# Nanobody mutations against a polymerase nucleotidyl transferase domain-containing protein

Target sequence: MKEINNIIKEFKVEVRELYGTRLKNIILYGSYARGEATDDSDIDMAVVLEGDISPGREIDRMIDIITKMNLKHNILISIYPVSEIDYLTLKSPLLMNVRKEGVPT

Starting nanobody, numbered sequentially along the chain: QVQLVESGGGLVQAGGSLRLSCAASGRTSDIYAMGWFRRAPGKEREFVATISWRDGKPFYTDSVKGRFTISRDHAKNTVSLQMNSLRPEDTAVYYCAALMVTEGGGPTVTYHYWGQGTRVTVSA

Modelled complex:
Amino acid sequence: MKEINNIIKEFKVEVRELYGTRLKNIILYGSYARGEATDDSDIDMAVVLEGDISPGREIDRMIDIITKMNLKHNILISIYPVSEIDYLTLKSPLLMNVRKEGVPT
Amino acid sequence: QVQLVESGGGLVQAGGSLRLSCAASGRTSDIYAMGWFRRAPGKEREFVATISWRDGKPFYTDSVKGRFTISRDHAKNTVSLQMNSLRPEDTAVYYCAALMVTEGGGPTVTYHYWGQGTRVTVSA
Repeated sequence: MKEINNIIKEFKVEVRELYGTRLKNIILYGSYARGEATDDSDIDMAVVLEGDISPGREIDRMIDIITKMNLKHNILISIYPVSEIDYLTLKSPLLMNVRKEGVPT
Repeated sequence: QVQLVESGGGLVQAGGSLRLSCAASGRTSDIYAMGWFRRAPGKEREFVATISWRDGKPFYTDSVKGRFTISRDHAKNTVSLQMNSLRPEDTAVYYCAALMVTEGGGPTVTYHYWGQGTRVTVSA
């Protein structure tokens, strides 16, 4: 399993610079959160944002951060931008798994 | 969903050139970037180059800068990798992948869709 704690801290700094206080949390989920990751596993992160979001716009805003981090660390970042309200209340299979197994960063 | 088909691999002498191509089909409207990765025998996969789909901005890993050029044809949903000054260390299976939104409970962006790979062998 790759040593990802410092990578996640670096990503969170970059995302906080972009969003400021709108960034409520970044939640690690998926195989890294379950301790089942391999060298080919994505680093799955939910990016929880205050207020309404447009997922495509949030992805566009973060794409340079994701690309630089992927190349710098030879990793595969996968992000899920989600509003704080949806993170707390939406009953999708993905979010239920994020709430169940996710590790706040 | 999206299907990716690579072509252009083969055997080439050191110092030679190859051009890889990758065609995307299916639901291509959600592509945010496309890229090339490689895996050499006994080594981890290596990020090689990416190109942003919106503005065509390329990114390269250090070992290929100045030798490889990634380009896109947005209208044909095709990405290419021109590989010049090839070295034996470039021997690998090369994979095309797309960074895109996947359906299934939320708008997750990931390199989920990958081609089957095309083999590049560079002889000394």

Every structure here is modelled, and every verdict on binding is a prediction drawn from scoring the modelled interface, not a measurement.

## The CDR loops and the target's helix and strand

Q: What do the binder mutations Arg54Ala and Val109His do together? Arg54, in CDR2, only grazes target Asp60. Val109, in CDR3, rests against target Ile59 and makes backbone hydrogen bonds to target Ser78 and Ile79.

A: The candidate is far inferior by the score, so the starting design remains the incumbent, the best so far. No reliable binding pose emerges. A polar histidine ring may suit the greasy spot by target Ile59 poorly, though either mutation could be responsible.

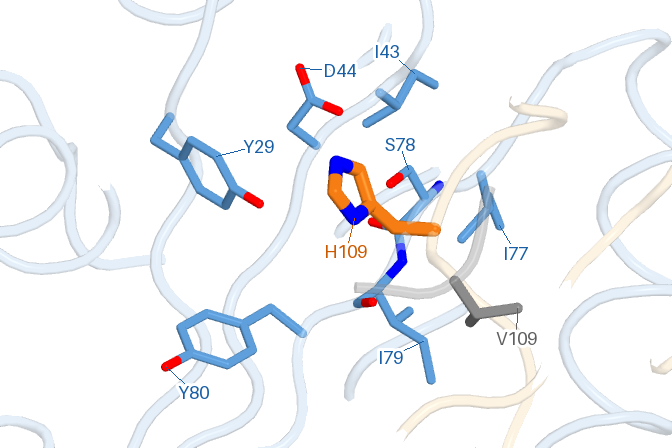
Val109His laid onto the earlier pose, with the old side chain gray, the new one orange, and target residues including Ser78, Ile79 and Tyr80 blue. Here and below, any dashes link polar atoms that lie close in one sampled model; the text counts only contacts that most of the models share.

Q: How does Tyr32Asp with Arg54Gln compare? The ring of Tyr32, in CDR1, lies against target Ile59 and Asp60, while binder Arg54 just reaches the same aspartate.

A: By the score it is greatly inferior, and the model cannot place it with confidence. Adding a negative charge and removing a positive one near target Asp60 plausibly causes repulsion.

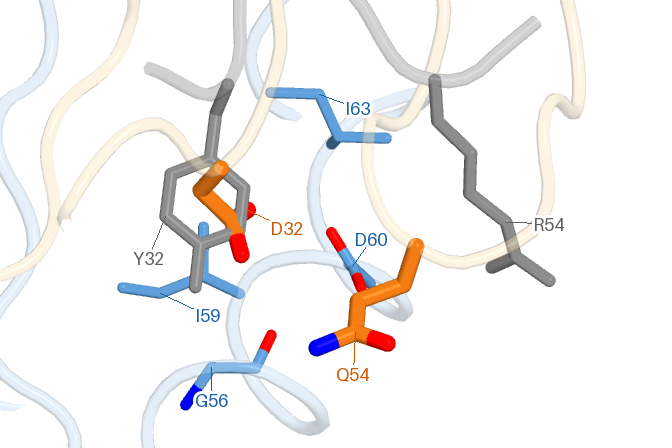
Tyr32Asp and Arg54Gln beside target Ile59, Asp60 and Ile63.

Q: Thr110, in CDR3, hydrogen bonds to target Asp42 and touches target Ser78. What happens with Thr110Asn alone?

A: This single mutation is far inferior by the score and leaves the pose uncertain. Asparagine can also form hydrogen bonds, but its amide reaches farther than a hydroxyl and may not fit here.

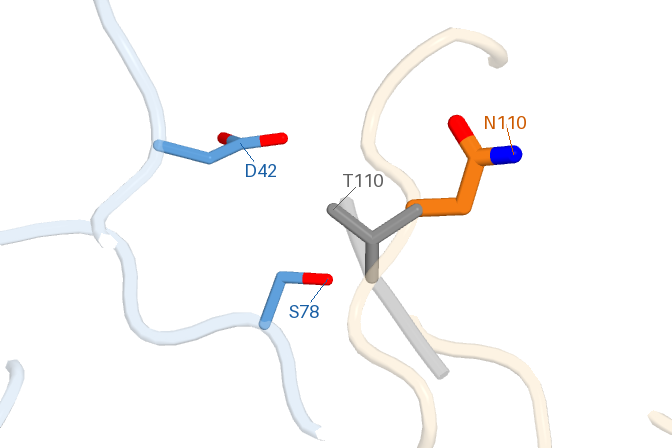
Thr110Asn laid onto the earlier pose, with target Asp42 and Ser78.

Q: What about Val101Asp with Tyr111Phe, both in CDR3? Val101 brushes target Ile59, and Tyr111 leans on target Leu76.

A: The score puts this candidate far below the incumbent, with no dependable pose. A charge beside hydrophobic target Ile59 could be costly, as could losing the tyrosine hydroxyl, and the pair does not separate the two.

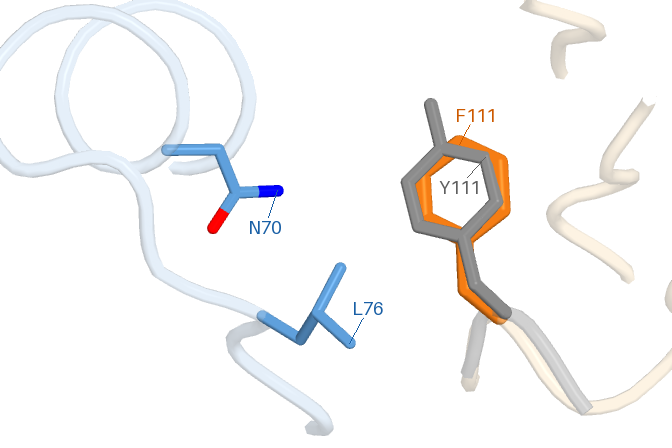
Tyr111Phe laid onto the earlier pose, near target Asn70 and Leu76.

Q: Ala33, in CDR1, has no lasting contact with the target. How does Ala33Asn fare?

A: It is superior by the score and becomes the incumbent. Asn33 hydrogen bonds to target Thr67, so the amide probably helps by reaching a partner that a methyl group cannot use. Elsewhere, binder Arg45 is no longer near the like charge of target Lys2, and binder Thr110 loses its packing against target Ser78.

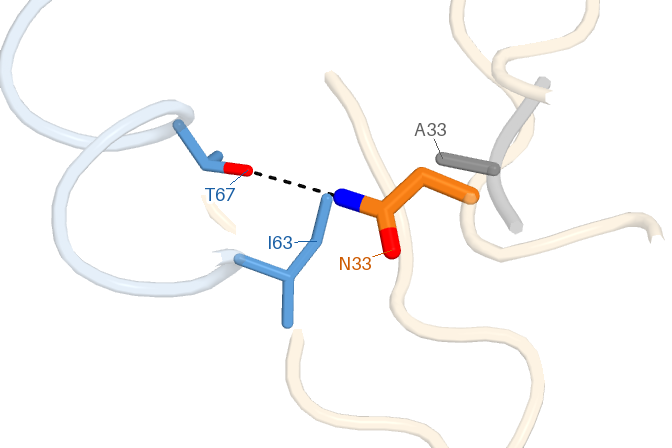
Ala33Asn with target Ile63 and Thr67.

## CDR3 along the target's strand

Q: What follows from Val109Leu with Thr110Ser? Val109 touches target Ile59 while its backbone pairs with the target strand, and Thr110 hydrogen bonds to target Asp42.

A: The candidate is far superior by the score, and both mutations are carried forward. Leu109 keeps valine's contacts and adds packing against target Ile79, while Ser110 only skims target Asp42 and Ser78. Binder Phe47 and Leu99 lose contact with target Leu76 and Ile63, respectively. The longer leucine probably fills the hydrophobic patch better, but neither mutation is tested alone.

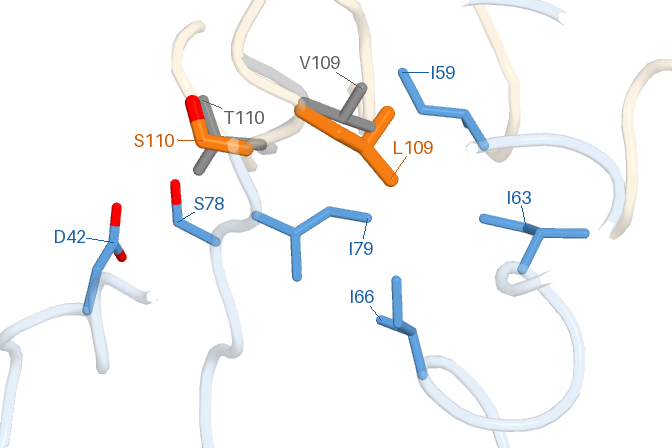
Val109Leu and Thr110Ser among target Asp42, Ile59, Ser78 and Ile79.

Q: In CDR3, Pro107 sits against target Pro55 and Tyr80, and Tyr111 against target Leu76. What do Pro107Trp and Tyr111Met do?

A: They leave the design far inferior by the score. Trp107 keeps only target Pro55, and Met111 scarcely reaches target Asp42 and Leu76. Binder Gly105 loses its backbone hydrogen bond to target Ser92, and Leu109 its packing on target Ile79, although binder Arg45 gains a hydrogen bond to the backbone of target Asp39. These scattered changes suggest that the loop has shifted.

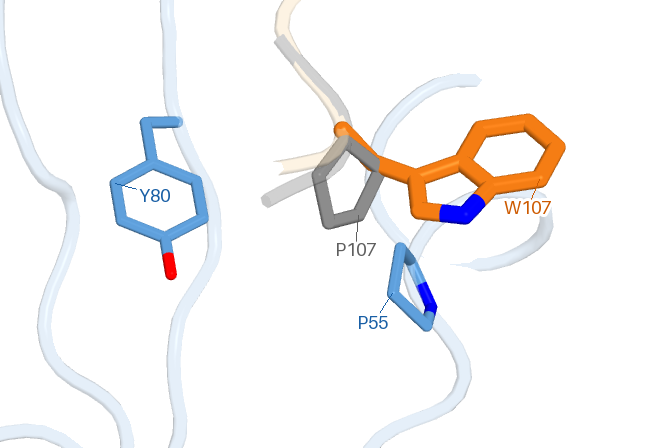
Pro107Trp with target Pro55 and Tyr80.

Q: How does Thr108Ser with Ser110Thr compare? Thr108, in CDR3, lies against target Tyr80, and Ser110 lightly touches target Asp42 and Ser78.

A: The incumbent is far superior by the score, and the candidate has no trustworthy pose. A methyl group lost beside target Tyr80 may matter, but the contacts do not explain so large a drop, especially as earlier designs accommodate Thr110.

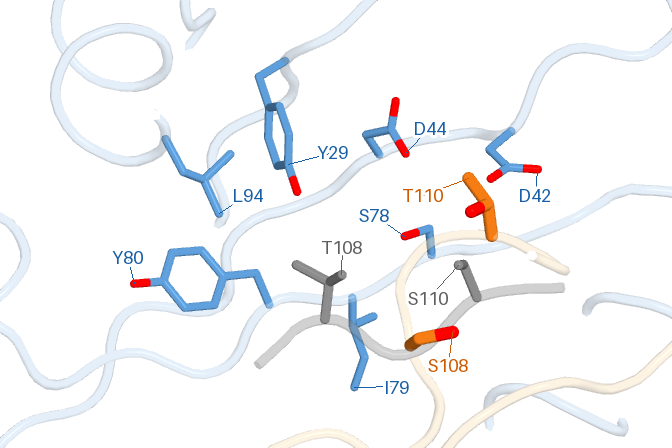
Thr108Ser and Ser110Thr laid onto the earlier pose, near target Asp42, Ser78 and Tyr80.

## CDR2 and the helix aspartates

Q: In the incumbent, binder Arg54 now forms a salt bridge with target Asp60. What is the effect of Arg54Leu?

A: The result is inferior by the score, by a wide margin. Leu54 finds no stable contact with the target. The likely cost is the loss of a positive side chain facing an acidic stretch of helix.

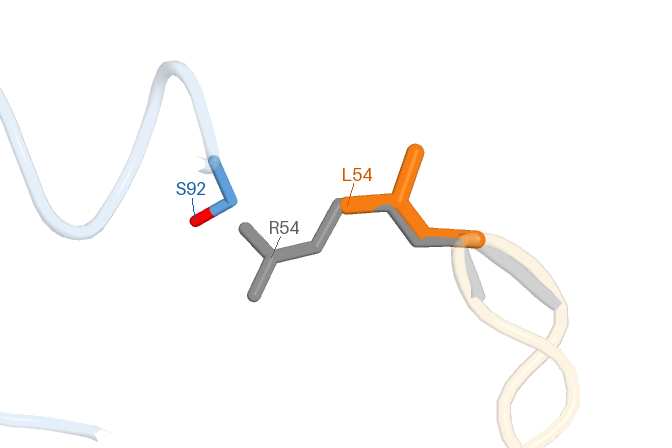
Arg54Leu, with the old binder laid onto the new pose and target Ser92 drawn.

Q: What if Arg54Tyr replaces that same arginine, the partner of target Asp60?

A: This candidate is also far inferior by the score, and its pose is unresolved. Tyrosine offers bulk and a hydroxyl but no positive charge, which supports the inference that charge matters in this loop.

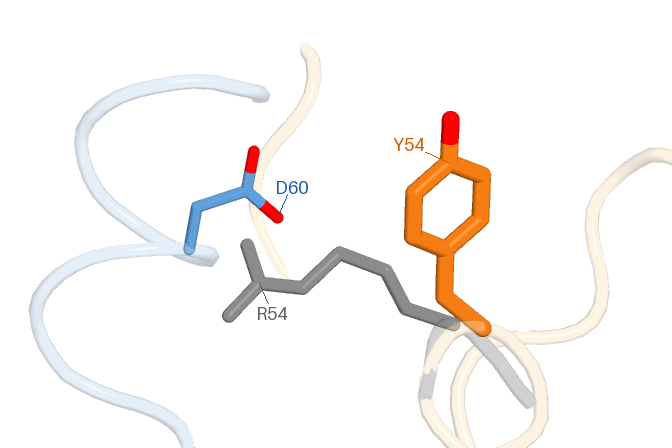
Arg54Tyr laid onto the earlier pose, beside target Asp60.

Q: Ser52, in CDR2, makes no consistent target contact, while Arg54 pairs with target Asp60. How does Ser52Arg with Arg54Lys fare?

A: Superior by the score, it takes over as the incumbent. Arg52 forms a salt bridge with target Asp64, whereas Lys54 holds no steady contact. The bridge to target Asp60 is thus dispensable in this setting. The new bridge and the loop's greater positive charge probably compensate, though the two mutations cannot be credited separately.

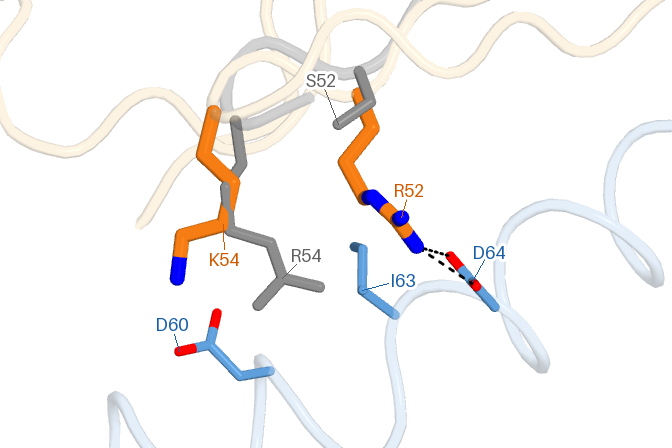
Ser52Arg and Arg54Lys with target Asp60, Ile63 and Asp64.

## Around target Tyr80 and the neighbouring helix

Q: What do Lys57Ser and Thr108Ser do together? Lys57, in CDR2, makes a salt bridge with target Asp64, and Thr108 rests on target Tyr80.

A: By the score, the pair is greatly inferior. Ser57 has no lasting target contact, while Ser108 still touches target Tyr80. Binder Arg45 and Phe59 also lose packing against target Asp40 and Lys68, respectively. The missing salt bridge is a plausible cause, but Thr108Ser features in an earlier poor candidate and may contribute.

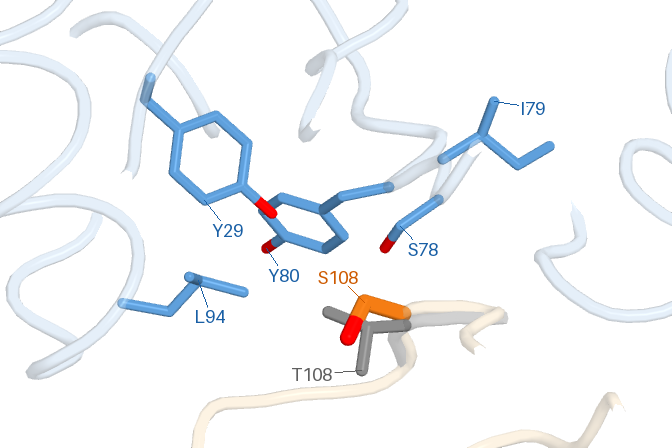
Thr108Ser near target Ser78, Tyr80 and Leu94.

Q: How does Thr108Lys with Leu109Ile compare? Thr108 touches target Tyr80, and Leu109 nestles against target Ile59 and Ile79 while its backbone bonds to the strand.

A: The two designs are about level by the score, so the incumbent stays. Lys108 keeps target Tyr80, adds packing on target Leu94 and forms a salt bridge with target Asp44. Ile109 preserves leucine's contacts. The extra contacts bring no clear predicted gain, perhaps because ordering a flexible lysine has a cost or because the mutations offset each other.

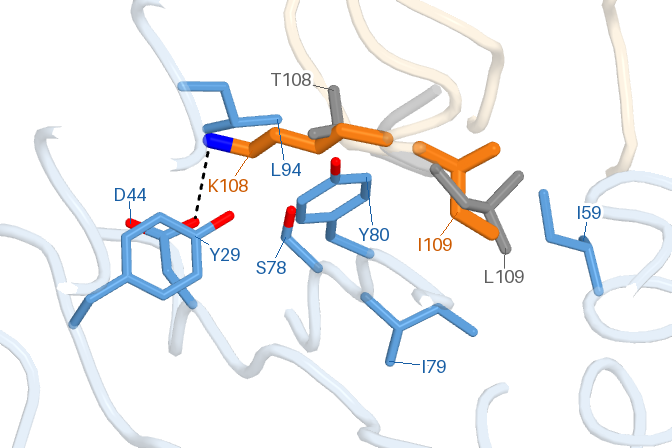
Thr108Lys and Leu109Ile among target Asp44, Ile59, Ile79, Tyr80 and Leu94.

Q: Gly106, in CDR3, grazes target Tyr80 and Leu94, and Leu109 lies against target Ile59 and Ile79. What happens with Gly106Trp and Leu109His?

A: The candidate proves far inferior by the score and cannot be placed reliably. Both candidates carrying His109 fare badly, consistent with a need for an aliphatic side chain there. Neither isolates it, however, and replacing glycine with tryptophan could itself distort the loop.

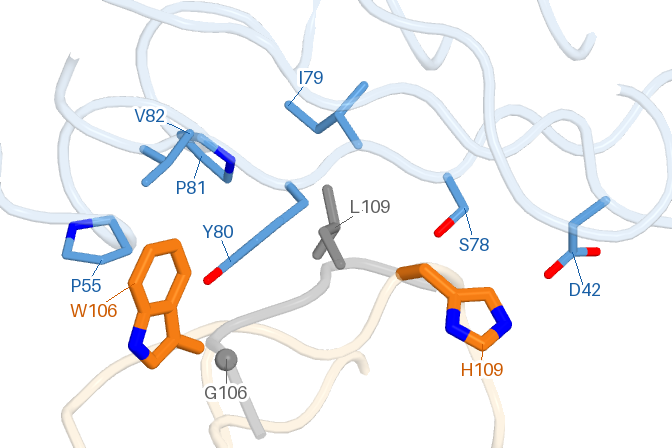
Gly106Trp and Leu109His near target Pro55, Ser78, Ile79 and Tyr80.

Q: What comes of Arg52Asn with Pro107Tyr? Arg52 pairs with target Asp64, and Pro107 contacts target Pro55 and Tyr80.

A: The score marks it as far inferior. Asn52 loses the salt bridge and merely brushes target Ile63. Tyr107 keeps target Pro55, but neither it nor binder Thr108 rests on target Tyr80. As with tryptophan, a large ring at position 107 may unseat the loop, and the lost charge probably adds to the cost.

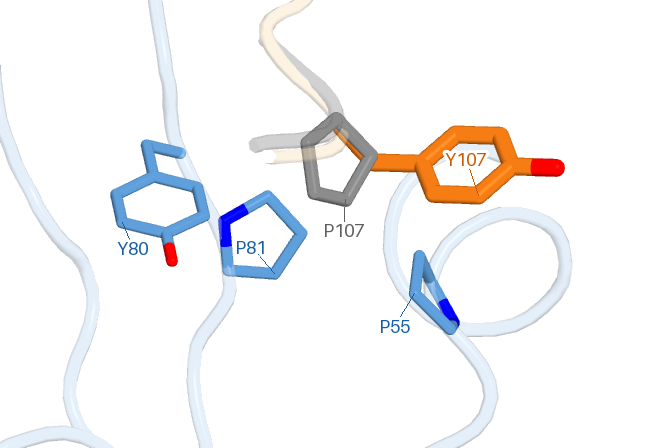
Pro107Tyr with target Pro55, Tyr80 and Pro81.

Q: Binder Tyr32 leans on target Ile59, and binder Thr108 on target Tyr80. How does Tyr32Glu with Thr108Trp fare?

A: It is far inferior to the incumbent by the score. Both new side chains keep those contacts, but Glu32 brings a negative charge close to target Asp60. Repulsion is a likely explanation that also fits Tyr32Asp, although the bulk of Trp108 cannot be ruled out.

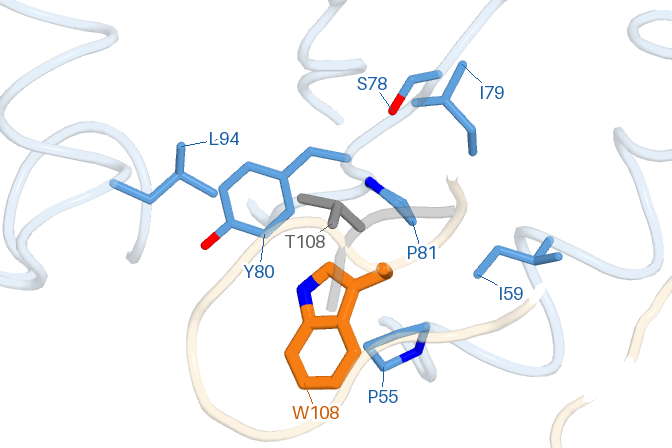
Thr108Trp near target Ile79, Tyr80 and Leu94.

## The whole interface

The best design overall carries Ala33Asn, Ser52Arg, Arg54Lys, Val109Leu and Thr110Ser. It is far superior to the start by the score, and its interface is predicted with confidence.

Final sequence: QVQLVESGGGLVQAGGSLRLSCAASGRTSDIYNMGWFRRAPGKEREFVATIRWKDGKPFYTDSVKGRFTISRDHAKNTVSLQMNSLRPEDTAVYYCAALMVTEGGGPTLSYHYWGQGTRVTVSA

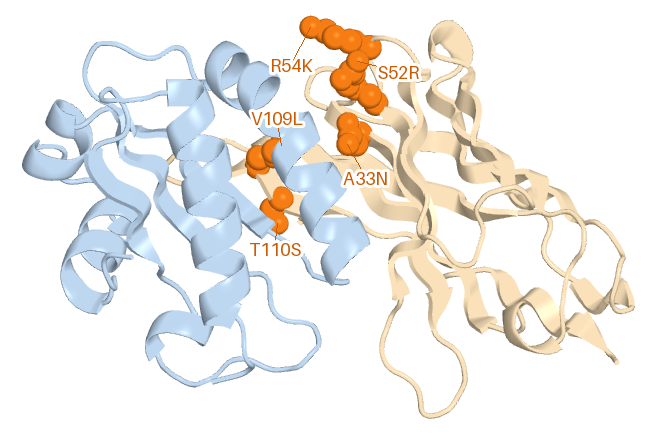
The final complex, with the target pale blue, the binder pale orange and side chains that differ from the start as orange spheres.

The predictions favor a CDR3 whose backbone bonds to target Ser78 and Ile79, with an aliphatic residue such as Leu109 against target Ile59 and Ile79. Binder position 110 suits a small hydroxyl, and in the final model Ser110 hydrogen bonds to target Asp42. Binder Pro107 and Thr108 cover target Tyr80, while the backbone of binder Gly105 bonds to target Ser92.

Along the helix, they favor a mix of packing, hydrogen bonding and positive charge. Binder Tyr32 and Leu99 meet target Ile59 and Ile63, binder Asn33 bonds to target Thr67, and binder Arg52 and Lys57 pair with target Asp64. Farther along, binder Phe47 and Phe59 cover target Leu71, binder Phe37, Tyr111 and Trp114 gather on target Leu76, and framework Arg39 and Arg45 pair with target Asp40. Of this last group, only Tyr111 is varied.

The predictions argue against acidic residues at binder positions 32 and 101, neutral replacements at 52, 54 and 57, large rings at 106 and 107, serine at 108, histidine at 109, asparagine at 110 and replacing Tyr111. The warnings for 54 and 110 rest on single mutations, while the others come from pairs and are less certain.